# Fitting a minibinder to a Paenibacillus glycosyl transferase family 28 protein

This site posed two chemical problems at once. One part was a helix rich in leucine and valine, where greasy side chains had to fit by shape. The other mixed loops, charges and exposed backbone, where polar groups that shed water needed new partners. The target was a glycosyl transferase family 28 C-terminal domain-containing protein from Paenibacillus, and the binder was a 64-residue miniprotein.

Target sequence: MIFVTVGSQRFPFPRLFQMVDQLIRDRVITGKVIAQVGYTDYQSDNMDIHQFLQESEMKECIRNSDIIVTHAGIGTITQCLESGKKIIVVPRKRELGEHVDNHQIEIANVFRDKKLITVANSQQEIQTIIEHMDSIHLQNYVRPESELVLALKQYVDQL

Starting binder: SRRKRRIIRRLLESFEELERRAYDIAYQLEDDDDDDGYYYRELAERFLEGKAIEFLSRVKIILQ

Folding the sequences together gives this model.
Amino acid sequence: MIFVTVGSQRFPFPRLFQMVDQLIRDRVITGKVIAQVGYTDYQSDNMDIHQFLQESEMKECIRNSDIIVTHAGIGTITQCLESGKKIIVVPRKRELGEHVDNHQIEIANVFRDKKLITVANSQQEIQTIIEHMDSIHLQNYVRPESELVLALKQYVDQL
Amino acid sequence: SRRKRRIIRRLLESFEELERRAYDIAYQLEDDDDDDGYYYRELAERFLEGKAIEFLSRVKIILQ
């Protein structure tokens, strides 16, 4: 199963669903596809379309997925990585009206440089990543411990 | 005593869970907001500082 999600961001992101939809038509994607489209006005007979999902439904979709395709929202990325899932991140672009600025590109670069995610900017890049997913080696995500938690752990260890 | 140490470690585990939940909420609000994502992380940090003070106070009581 593939899960496609854009979170609750108010800017529409139809480009993401258009690319995935075409990959389904091209038979690059052949399994079940669930799409959480948010504020994007998108319809397709190839995907199970939901506007918004409750937290439990979101967790269920993530848990049941083999691959997640999403925008570069830090909350979405970290949630997927903590569930041990491989994700393809397509950052929103300001010049396409997909966000107020290009901060998602910066977020995507940080996670990609740490080898935690794959990043795609086109339909062809998504296809290439899917076709080679089994040979792509990503690091395990470990939530960074805060300095506060480290200090408390040190205090407790010295008791 | 081993019992006191076990209780304290369970309190620390609860604090770690609270921290995780606070940052999860802050990150999701950051994703959803156009301008104020940095603000949500600062709120989470201030909340957790207060909870750490509570944790330390409880440890002092347990060790008495």
């Amino acid at each position: 199963m593939i899960f496609v999600t854009v979170g609750s961001q108010r800017f529409p992101f139809p480009r993401l669903f258009q690319m995935v939809d075409q990959l389904i038509r091209d038979r690059v994607i052949t399994g079940k596809v669930i799409a959480q489209v948010g504020y994007t006005d998108y319809q397709s007979d190839n995907m199970d379309i939901h506007q918004f999902l409750q937290e439990s439904e979101m967790k269920e979709c993530i848990r049941n997925s083999d691959i997640i395709v999403t925008h570069a929202g830090i909350g979405t990325i970290t949630q997927c990585l903590e569930s041990g899932k491989k994700i393809i991140v397509v950052p929103r672009k300001r010049e396409l009206g997909e966000h107020v600025d290009n901060h998602q590109i910066e977020i995507a670069n940080v996670f990609r440089d740490k080898k935690l995610i794959t990043v795609a900017n086109s339909q062809q890049e998504i296809q290439t990543i899917i076709e080679h997913m089994d040979s792509i080696h990503l690091q395990n995500y470990v939530r960074p411990e805060s300095e506060l938690v480290l200090a408390l752990k040190q205090y407790v260890d010295q008791l | 005593s081993r019992r006191k140490r076990r209780i304290i470690r369970r309190l620390l585990e609860s604090f770690e869970e609270l921290e995780r939940r606070a940052y999860d909420i802050a990150y999701q609000l950051e994703d959803d907001d156009d301008d104020d994502g940095y603000y949500y992380r600062e709120l989470a940090e201030r909340f957790l500082e207060g909870k750490a003070i509570e944790f330390l106070s409880r440890v002092k009581i347990i060790l008495q």

All structures and binding outcomes here were computed, and none was measured. A script chose the swaps, always in the binder, and each design was compared with the baseline, the best design up to that point.

## Design 1: Y27W

Y27, in the binder's first helix, rested against target I74. Swapping it for tryptophan made the binder less sticky in the prediction. No reliable bound arrangement emerged, so the contacts could not explain why, and the starting binder remained the baseline.

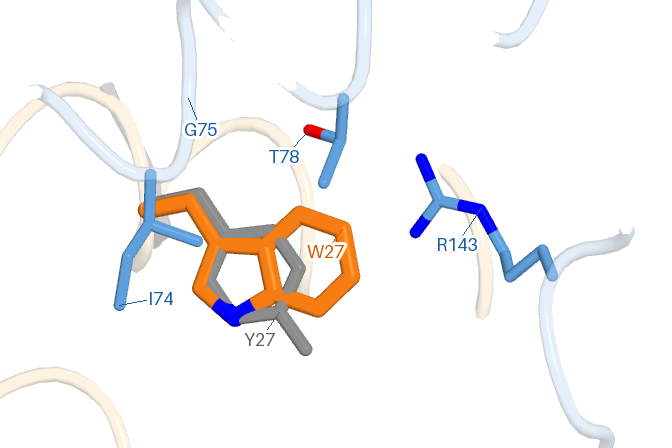
Y27W near target I74, G75, T78 and R143, with the old side chain gray, the new one orange and target residues blue. Dashes in these pictures mark polar contacts in a single prediction; only those that persist from model to model count as bonds in the text.

## Design 2: L12V

L12, also in the first helix, nestled against L152, K153 and V156 of the target's greasy helix. The predicted outcome for engagement was a loss. The complex was uncertain, but valine's shorter reach and lower helix propensity were plausible causes.

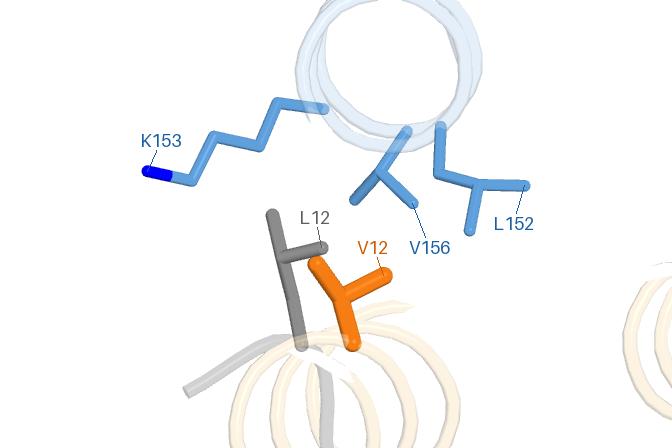
L12V beside target L152, K153 and V156.

## Design 3: E16D/R21L/A52F

E16 touched target V149 and formed a salt bridge with target K153, R21 paired with target E55, and second-helix A52 met target L148. The variant was predicted to reduce affinity. It could not be placed reliably, leaving disrupted charge pairs and crowding by phenylalanine as untested explanations.

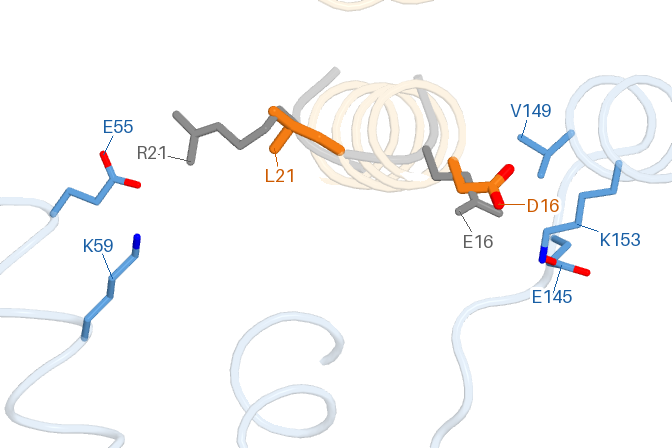
E16D and R21L laid onto the baseline's pose, near target E55, K59, E145, V149 and K153.

## Design 4: R5I

R5, early in the first helix, hydrogen-bonded to the backbone of target L159. The swap left the modelled binder about as sticky as before and was not kept. Isoleucine leaned on the same leucine, so a nonpolar contact apparently compensated for the polar one.

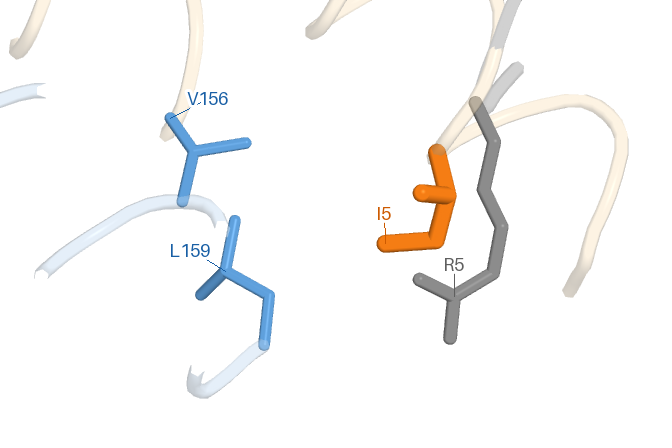
R5I beside target V156 and L159.

## Design 5: R21S/Y23F/D34S/L56M

R21 paired with target E55, Y23 grazed target R143, loop residue D34 skimmed the target's loops, and second-helix L56 lay against target L152 and Y155. Computed engagement fell. With no trustworthy structure, the loss could not be traced to any one swap.

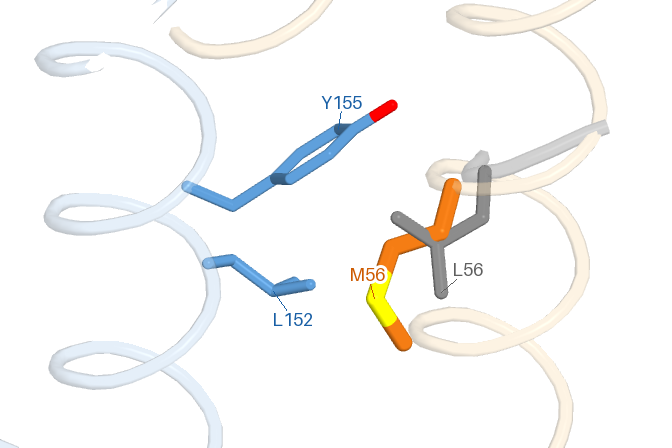
L56M superimposed on the baseline's pose, beside target L152 and Y155.

## Design 6: R5L/L12V/D34Q

R5 bonded to target L159, L12 sat on the greasy helix, and D34 made only glancing contact. This was an affinity-reducing change in the prediction, and the binder's placement was uncertain. L12V had already lost alone, making it a reasonable suspect without clearing the other swaps.

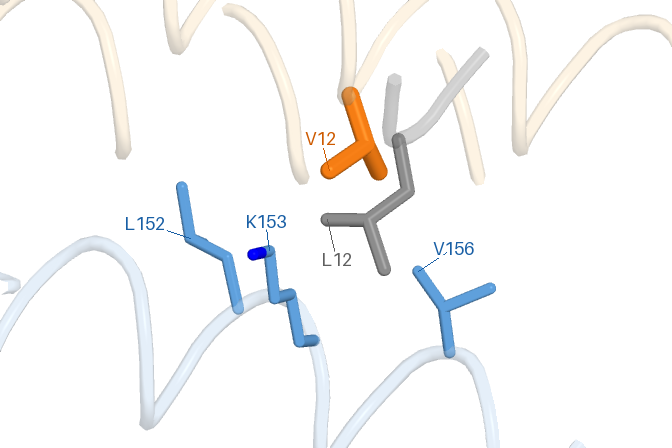
The L12V swap among target L152, K153 and V156.

## Design 7: I8M/Q28I/L56K

In the first helix, I8 touched target V156 and L159, while Q28 bonded to the backbone of target G75. L56 covered target L152 and Y155. The swaps rendered the binder less sticky in the calculation, with no dependable complex. Burying lysine's charge on a greasy surface may have been costly, though that swap was not isolated.

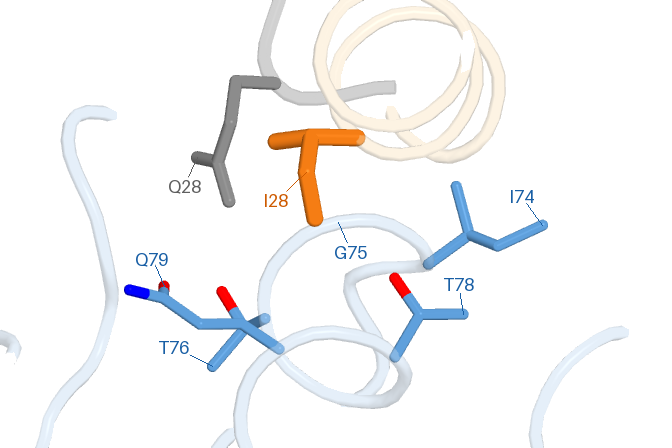
Q28I laid onto the baseline's pose, near target I74, G75, T76, T78 and Q79.

## Design 8: E19D/R20H/E42R

Midway along the first helix, E19 bonded to target S146 and touched target V149, while R20 lay against target R143. Second-helix E42 had no lasting target contact. Predicted engagement improved, and this design became the baseline.

D19 preserved glutamate's contacts with a shorter side chain. H20 stayed against target R143 and added hydrogen bonds to it and to target E82, while R42 found no steady partner. Removing a positive charge beside the target's arginine probably helped, although the three swaps shared the credit.

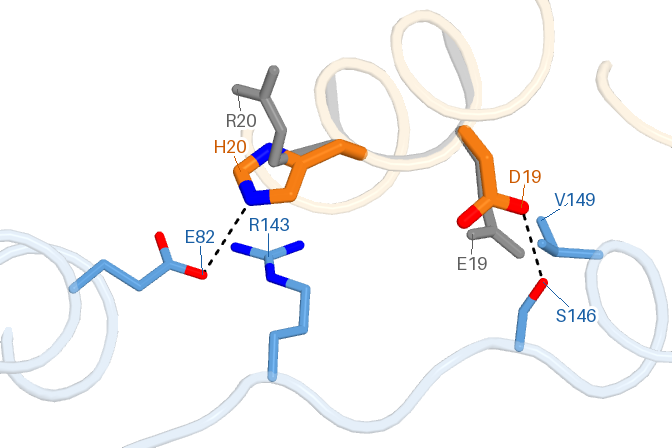
R20H and E19D with target E82, R143, S146 and V149.

## Design 9: E16I/Y23W/D24T/Y27W

E16 and D24 formed salt bridges with target K153 and R143, respectively, but also sat near the like charges of target E145 and E82. Y23 grazed target R143 and S146, and Y27 touched target I74. The variant was predicted to enhance affinity, and all four swaps were carried forward.

I16 retained contact with target V149, W23 remained peripheral, and T24 hydrogen-bonded to target R143. W27 spread across target I74, T78 and R143. Elsewhere, binder E30 reached target I74, and binder D34 settled against target V100. Broader packing and less repulsion may have outweighed the lost salt bridges. Since Y27W alone had lost in design 1, any benefit from tryptophan seemed to depend on its neighbors.

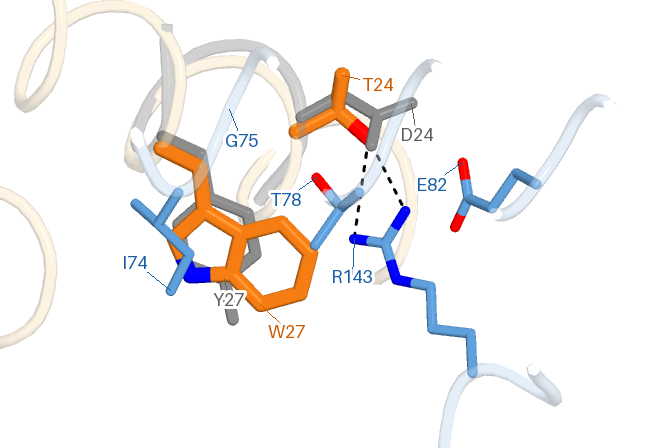
Y27W and D24T with target I74, G75, T78, E82 and R143.

## Design 10: R5F/D19M/H20G/D32Y

R5, D19 and H20 hydrogen-bonded to target L159, S146 and R143, respectively, and D32 touched target S8. The swaps made the binder far less sticky in the prediction, and its position was unresolved. Methionine could hardly replace aspartate's hydrogen bond, and glycine tends to loosen helices, so either might have contributed.

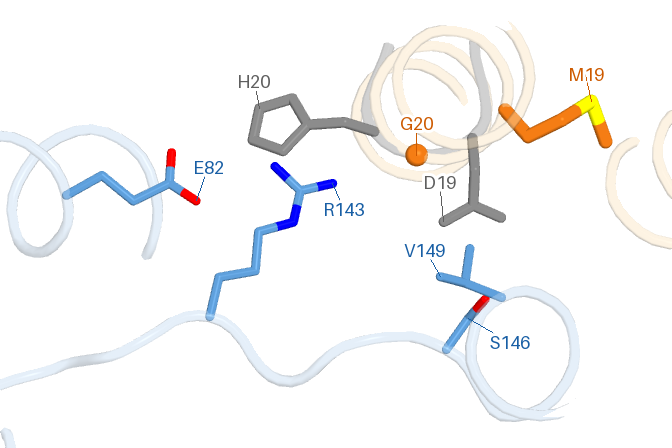
D19M and H20G superimposed on the baseline's pose, near target E82, R143, S146 and V149.

## Design 11: W27S/D31W/D32H/A52L

W27 covered the patch around target I74, while D31, late in the first helix, bonded to the backbone of target I74, G75 and T76. D32 and A52 touched target S8 and L148. The computed outcome was a large loss of engagement, with no credible complex. Aspartate suits the exposed backbone amides at the start of a target helix, so replacing D31 was one likely cost, and shrinking W27 another.

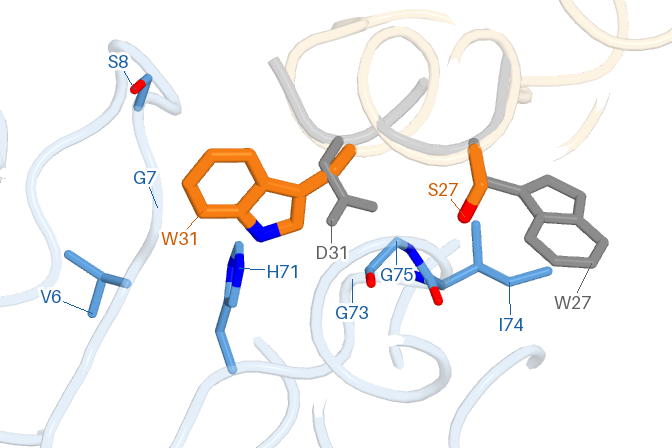
D31W and W27S laid onto the baseline's pose, near target S8, H71, G73, I74 and G75.

## Design 12: H20R/W23E/T24D/W27Y

All four positions surrounded target R143: H20 and T24 bonded to it, W27 pressed against it, and W23 brushed it. The variant sharply reduced predicted affinity.

E23 and D24 formed salt bridges with target R143, as R20 did with target E82. However, R20 also approached the like charge of target R143, Y27 retained only target I74, and binder E30 lost its hold on that isoleucine. The new charge pairs apparently could not repay the repulsion and lost packing.

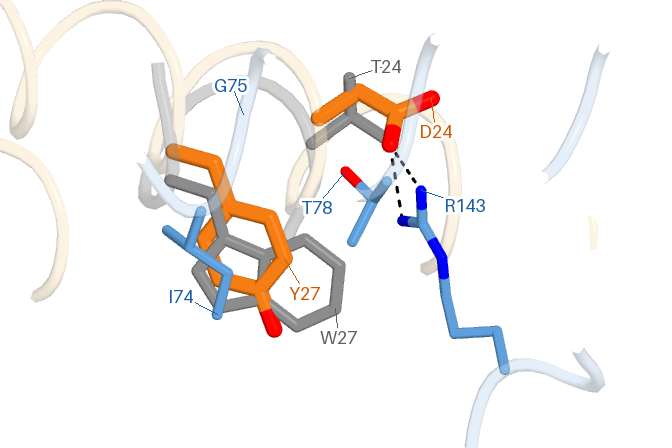
W27Y and T24D with target I74, G75, T78 and R143.

## Design 13: D19E/H20R/W27Y

These swaps restored starting residues where D19 met target S146 and V149, and where H20 and W27 met target R143. The modelled binder became far less sticky.

E19 kept the same partners, but R20 scarcely reached target R143, and Y27 touched only target I74 and T78. Binder D34 also slipped off target V100. Together with design 12, this suggested that the H20 and W27 pairing mattered, without separating their contributions.

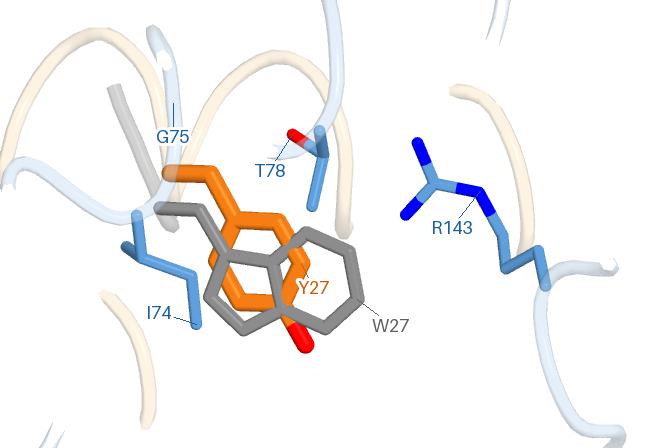
W27Y beside target I74, G75, T78 and R143.

## Design 14: D19S/D34E/L63H

D19 bonded to target S146, D34 touched target V100, and L63, at the end of the second helix, met target L159. Predicted engagement dropped steeply. No reliable structure explained it, though polar histidine may have been a poor replacement in a contact between leucines.

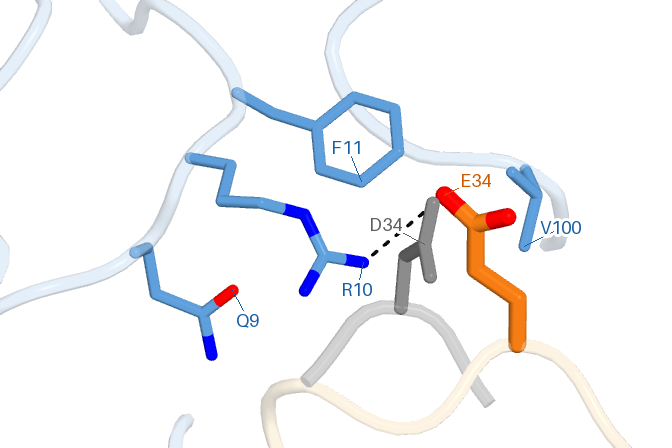
D34E near target Q9, R10, F11 and V100.

## Design 15: W27V/E30T/R41V

W27 spanned target I74, T78 and R143. First-helix E30 touched target I74 and bonded to target H103, while second-helix R41 grazed target I74. The change was strongly affinity-reducing in the calculation. The bound arrangement was uncertain, but these short, branched replacements may have sacrificed both reach and helix stability.

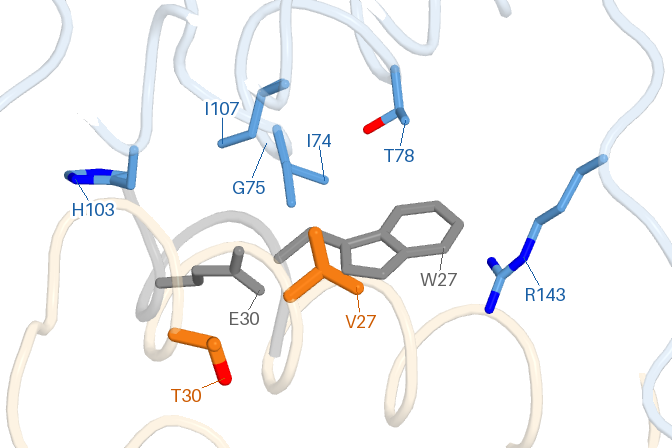
W27V and E30T near target I74, T78, H103, I107 and R143.

## Design 16: D34P

D34, in the loop between the binder's helices, rested on target V100. Proline rendered the binder far stickier in the prediction, and the swap was kept.

P34 lay against target Q9, F11 and H99, and neighboring binder D35 gained a salt bridge with target R10. Proline's nonpolar ring probably suited the aromatic surroundings, and its restricted backbone may have positioned D35. Serine, glutamine and glutamate offered neither feature, although they had been tried here only alongside other swaps.

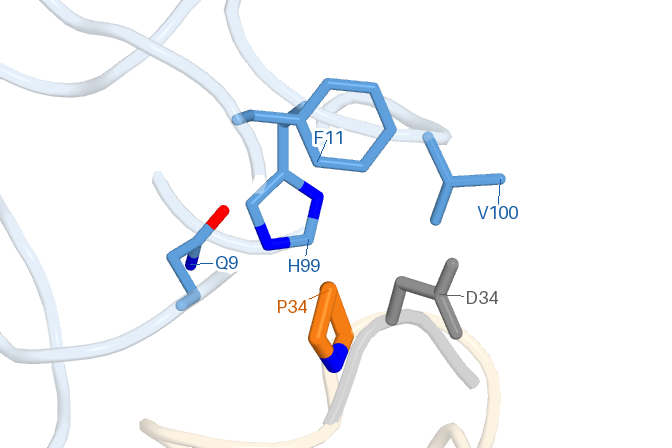
D34P with target Q9, F11, H99 and V100.

## What the target asked of a binder

Design 16 was the best overall, far ahead of the start in predicted binding. It carried E16I/E19D/R20H/Y23W/D24T/Y27W/D34P/E42R.

Final binder: SRRKRRIIRRLLESFIELDHRAWTIAWQLEDDDPDDGYYYRRLAERFLEGKAIEFLSRVKIILQ

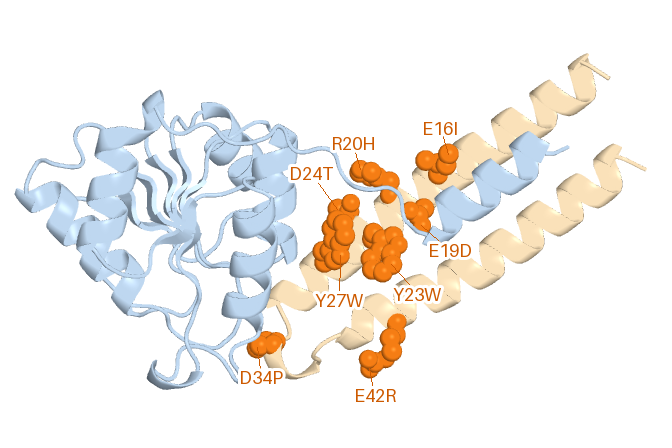
The final complex, with the target pale blue, the binder pale orange and side chains that differ from the start as orange spheres.

Along the target helix from L148 through V156 and on to L159, the predictions favored a nonpolar face, supplied by binder I8, L12, F15, I16, A52, F55, L56, V59 and L63. Around target R143 and S146, they favored a combination of compact hydrogen-bonding residues at binder positions 19, 20 and 24 with a broad aromatic ring at 27. The best design also kept binder D31 against the backbone of target I74 to T76, with binder E30 and Y38 bonded to target H103. Proline at binder position 34, with an acid beside it to meet target R10, gave the clearest isolated gain.

The predictions disfavored shortening binder L12 to valine. With less certainty, because the swaps came in groups, they also argued against putting polar residues on the greasy face, replacing D31, shrinking W27 once its neighbors were in place, or trading packing around target R143 for extra salt bridges.